# Reshaping a minibinder for a phage head-tail connector protein

The surface covered by this binder is a mostly helical patch of the phage gp6-like head-tail connector protein, where tyrosines and nonpolar side chains lie among charged residues. The starting design, a 67-residue minibinder, met it with its first and fourth helices.

Target sequence: MAVTRDEAKLYLRIDNDVEDALIDNLIQSSTTTVENVLRHPLSDYTTLPEDIKTAILYGVAYLYENRDTADFDAMIKLMRAMLFSYRDEVF

Starting binder: YSPEEKELYRDMKEFFRPKQAVLLRYLGIRVEEKLDELMEEGVSPSSAALLMARLHREAKAAAAAAQ

Nothing was tested at the bench, so all structures and effects on binding here are computed predictions. At each step, a script made three replacements in the parent, meaning the best design so far, and the outcome belongs to the three together. Replacements are always in the binder, and target residues are identified as such.

## Step 1: E4G, E7R, A49E

E4G, E7R and A49E came out far behind in the prediction. The variant could not be placed reliably, leaving the parent's contacts as the only clues. A49 had rested against target A81 and M82, a nonpolar spot probably ill suited to glutamate. Glycine removed the side chain that paired with target R80 and R87, while E7 had no regular partner.

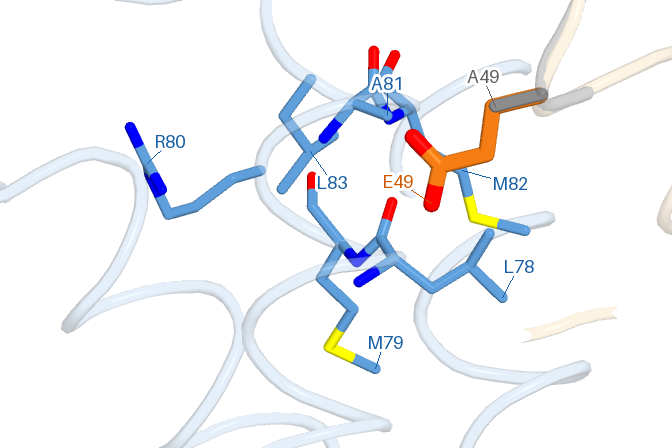
A49E laid onto the parent's pose near target A81 and M82, with the old side chain gray, the new one orange and target residues blue. Only one of the repeated predictions is pictured each time, with dashes for its possible hydrogen bonds; some don't hold up in repeat predictions, and the text doesn't count them.

## Step 2: F16L, L50V, K60H

Predicted affinity decreased sharply with F16L, L50V and K60H, and no dependable binding arrangement emerged. F16 had touched target L78, L50 had reached target D51, T54 and M82, and K60 had paired with target E65. The smaller nonpolar side chains may have left gaps.

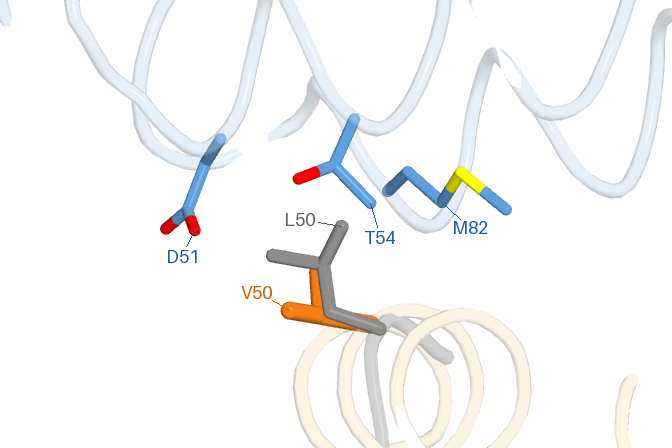
L50V beside target D51, T54 and M82.

## Step 3: M12N, K19I, A49V

M12N, K19I and A49V were predicted to weaken binding greatly, leaving the binder's position uncertain. M12 and A49 had both met target A81, whereas loop residue K19 only grazed the target. Polar asparagine may suit that nonpolar contact poorly, and branched valine may crowd it.

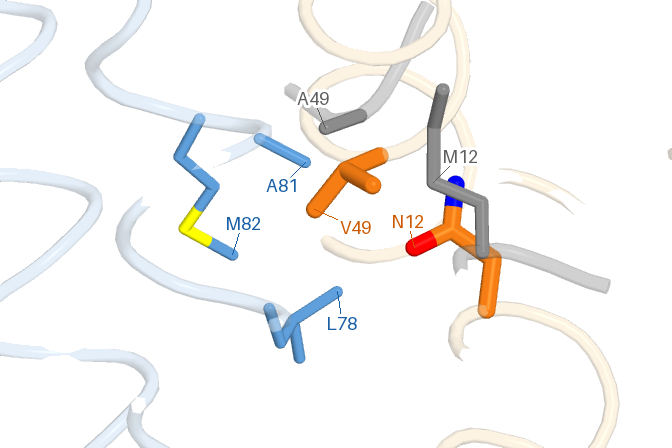
A49V and M12N with target L78, A81 and M82.

## Step 4: L8K, D11A, K60T

The combination of L8K, D11A and K60T was computed to be strongly unfavorable, with no trustworthy complex. L8 had lain against target R80, A81 and F84, so lysine would bring positive charge close to an arginine. The side chains that met target K77 and E65 were shortened too. The starting design remained the parent.

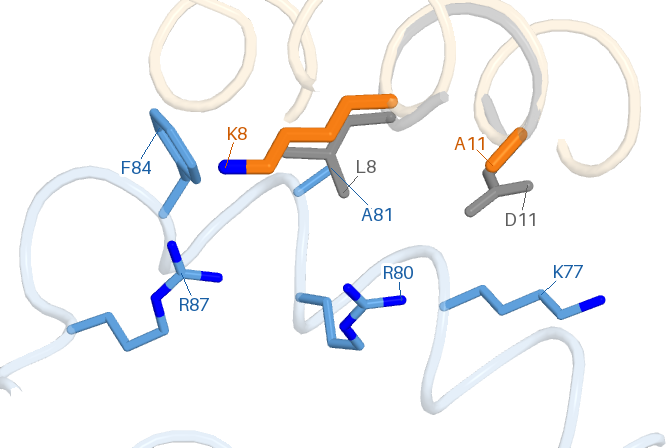
L8K and D11A overlaid on the parent's pose, near target K77, R80, A81 and F84.

## Step 5: M12I, S46T, A61E

With M12I, S46T and A61E, the design was predicted to bind more tightly and became the parent. Near the start of helix 4, T46 kept serine's hydrogen bonds to the backbone of target A81, M82, F84 and S85. With its extra methyl group, it also nestled against target M82 and S85. E61 formed a salt bridge to target R13, I12 still touched target A81, and F16 gained contact with target Y58. Closer packing and the new charge pair could both have helped.

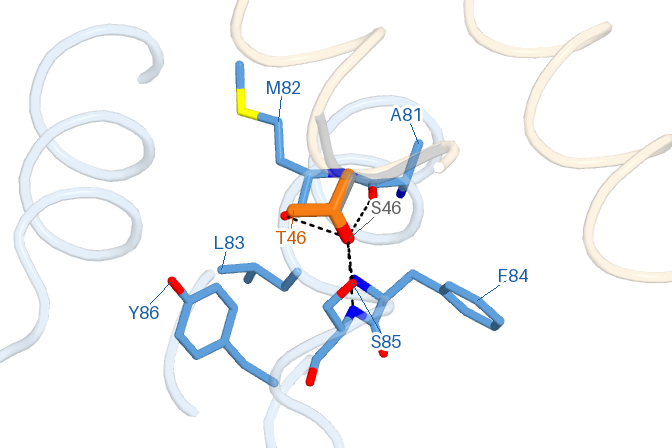
S46T alongside target A81 through Y86.

## Step 6: R10E, K19Y, A21D

Predicted affinity was essentially unchanged by R10E, K19Y and A21D, so the parent stayed. Positions 10 and 21 had no lasting target contact before or after. Y19 merely brushed target Y62 and N66, much as lysine had brushed the former.

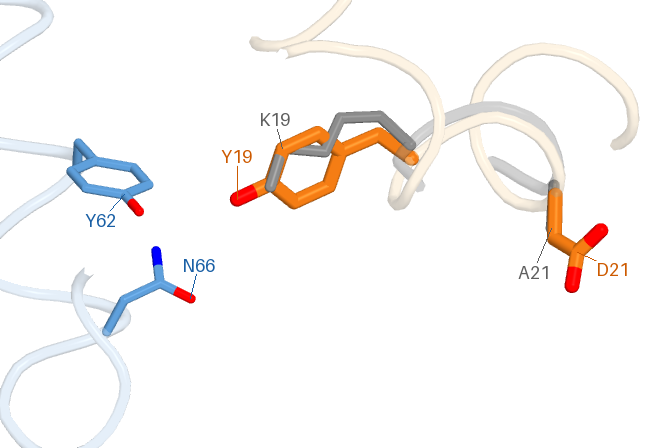
K19Y and A21D with target Y62 and N66.

## Step 7: F16N, A49W, A53M

F16N, A49W and A53M fell far behind the parent in the prediction, and the binding geometry was unresolved. Both alanines had sat directly against the target, A49 at target A81 and M82 and A53 at target Y58, so larger residues plausibly held the surfaces apart. Asparagine also removed the ring that met target Y58 and L78.

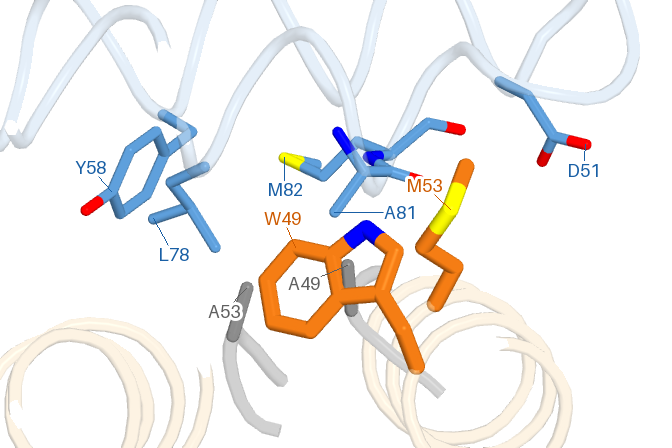
A49W and A53M among target Y58, L78, A81 and M82.

## Step 8: R30D, T46S, E61A

The variant carrying R30D, T46S and E61A was predicted to bind more weakly and was dropped. Serine kept most of threonine's hydrogen bonds but lost its packing against target M82 and S85. The salt bridge to target R13 disappeared, as did P45's contact with target F84, while position 30 stayed out of the interface. Reversing two replacements from step 5 suggested that T46, E61 or both mattered.

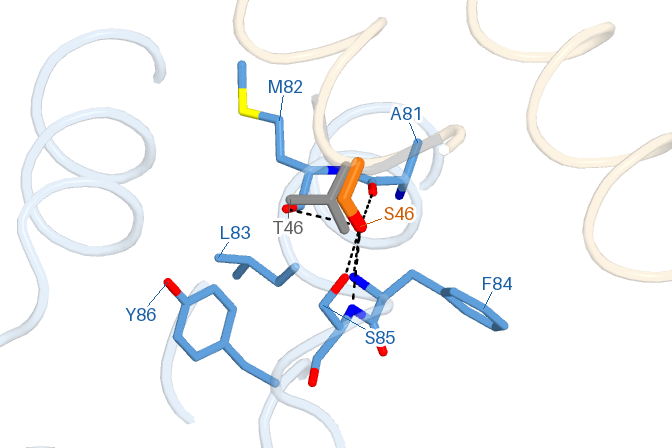
T46S next to target A81 through Y86.

## Step 9: K19Y, L24R, K60Q

Predicted affinity increased with K19Y, L24R and K60Q, and all three were carried forward. Y19 again skimmed target Y62 and N66, position 24 had no partner, and glutamine gave up the salt bridge to target E65. Binder R57 picked up contact with target A61, but the contacts do not clearly explain the gain.

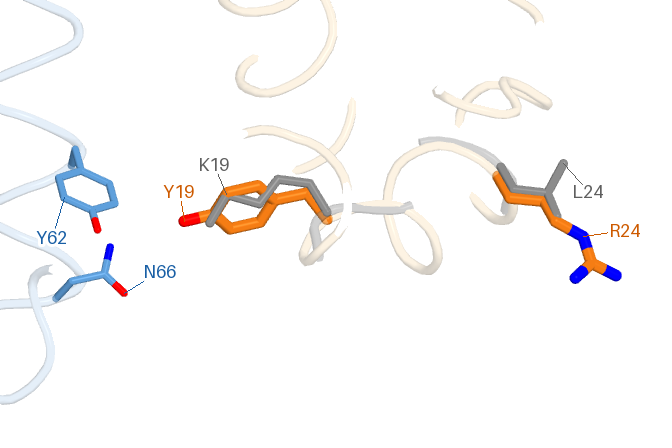
K19Y and L24R with target Y62 and N66.

## Step 10: Y1M, E37A, R54A

Y1M, E37A and R54A came out ahead in the prediction, giving a new parent. None of these positions consistently touched the target in either design. Elsewhere, F15 added a contact with target M75, so the benefit may have been indirect.

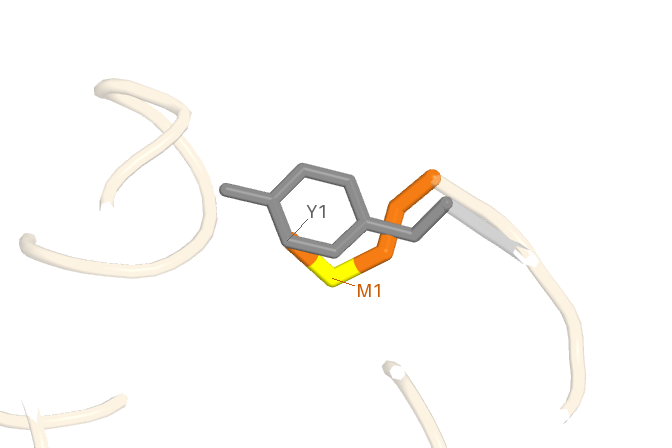
Y1M, with no target residue near enough to draw.

## Step 11: E5T, F15L, R57M

Together, E5T, F15L and R57M were computed to be highly unfavorable. F15 had spanned target Y58, Y62, A74, M75 and L78, whereas leucine reached only target A74, K77 and L78, missing both tyrosines. M57 kept arginine's packing but lost its hydrogen bond to the backbone of target Y11. T5 no longer met target F84, and L8 and D11 lost contacts with target R80 and K77 respectively, suggesting a looser fit along helix 1.

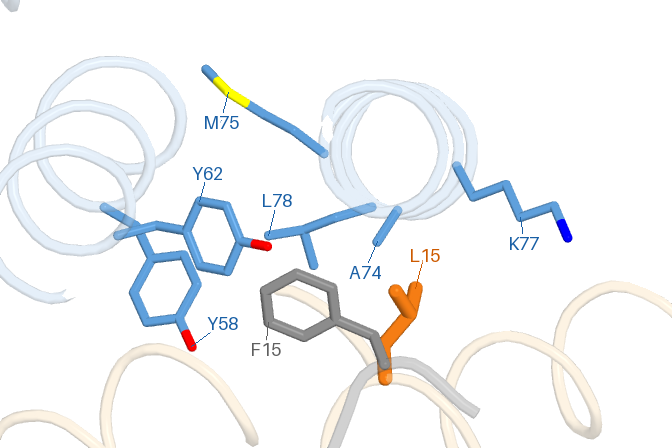
F15L amid target Y58, Y62, A74, M75, K77 and L78.

## Step 12: E5V, L8W, I12P

A large decrease in predicted affinity followed E5V, L8W and I12P, with no convincing placement of the binder. Proline lacks a backbone amide hydrogen and probably disrupted helix 1 where I12 had met target A81. Valine and bulky tryptophan also replaced two neighbors of target F84.

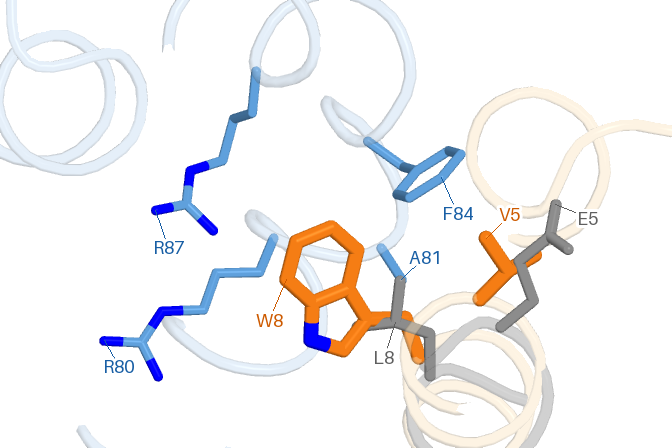
L8W and E5V near target R80, A81, F84 and R87.

## Step 13: F16N, L50Q, E61R

F16N, L50Q and E61R were predicted to weaken binding severely. The complex was too uncertain to interpret, but two nonpolar side chains, formerly against target L78 and M82, had become polar. Arginine at position 61 would also be expected to repel target R13, which glutamate had attracted.

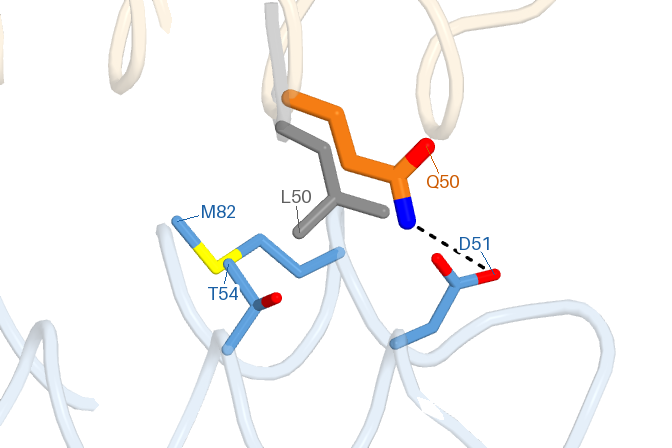
L50Q beside target D51, T54 and M82.

## Step 14: D11Q, P45W, A53L

The prediction put D11Q, P45W and A53L far behind. The binder shifted, perhaps to accommodate the added bulk. L53 reached target A61 and Y62 as well as Y58, and W45 met target M82 instead of F84. Other new contacts appeared, but the salt bridges from D11 to target R80 and from E4 to target R87 vanished, and E4 and E5 both left target F84.

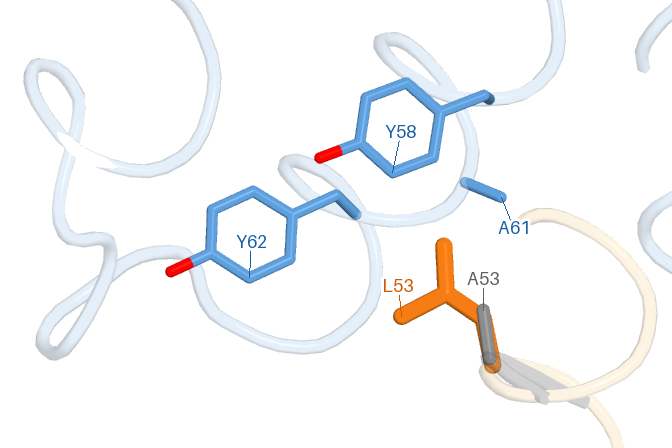
A53L near target Y58, A61 and Y62, with the parent laid onto the new pose.

## Step 15: L8E, F15I, S44H

With L8E, F15I and S44H, the design was predicted to bind much more weakly and had no well-defined position. Glutamate put a charge where leucine had met target A81 and F84, and isoleucine probably could not match the reach of F15's ring. S44 had only glanced off target S85.

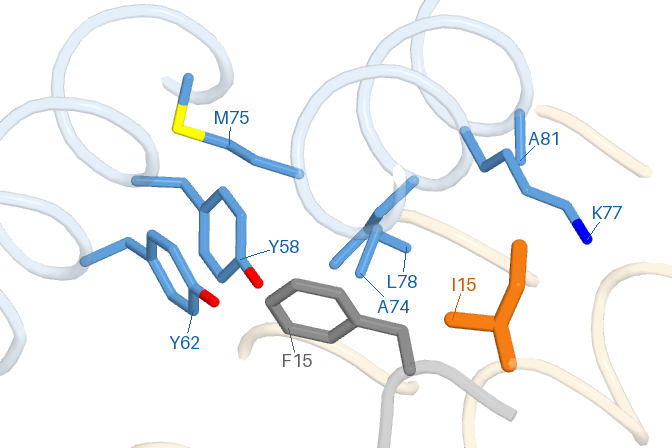
F15I with target Y58, Y62, A74, M75 and L78.

## Step 16: L8F, A53S, E61Q

L8F, A53S and E61Q came out about level in the prediction and were not kept. F8 retained leucine's partners, small S53 still touched target Y58, and Q61 met target R13 through a hydrogen bond and packing instead of a salt bridge. Most of the interface survived, although E4 lost contact with target F84 and T46 lost a hydrogen bond to target A81.

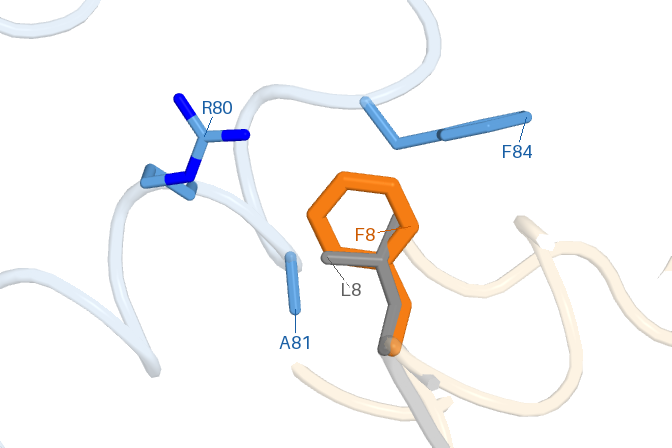
L8F against target R80, A81 and F84.

## What this target wants

The best design was the one from step 10, far ahead of the start in the prediction and with a confidently modelled interface. It carried Y1M, M12I, K19Y, L24R, E37A, S46T, R54A, K60Q and A61E.

Final binder: MSPEEKELYRDIKEFFRPYQAVLRRYLGIRVEEKLDALMEEGVSPTSAALLMAALHREAQEAAAAAQ

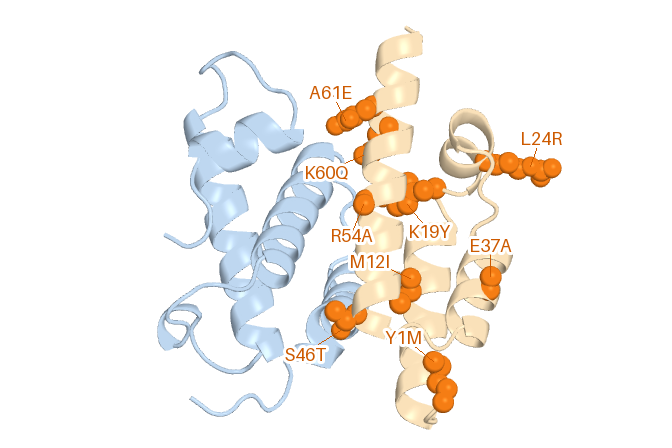
The final complex, with the target pale blue, the binder pale orange and side chains that differ from the start as orange spheres.

Because replacements came in groups, preferences at single positions are inferences. On binder helix 1, the predictions favor nonpolar side chains: leucine or phenylalanine at 8 against target F84, isoleucine at 12 against target A81, and phenylalanines at 15 and 16 over target Y58 and L78. Acidic E4 and D11 complement target R87 and R80.

On helix 4, they favor proline at 45, threonine at 46 to hydrogen-bond with the target backbone, alanine at 49, leucine at 50 and a small residue at 53. R57 supplies a hydrogen bond to the backbone of target Y11, and glutamate or glutamine at 61 suits target R13. The salt bridge from position 60 appeared dispensable.

The predictions argue against added bulk at 45, 49 and 53, proline within helix 1, smaller residues at 15 and 16, and charged or polar side chains at 8, 12, 16, 49 and 50.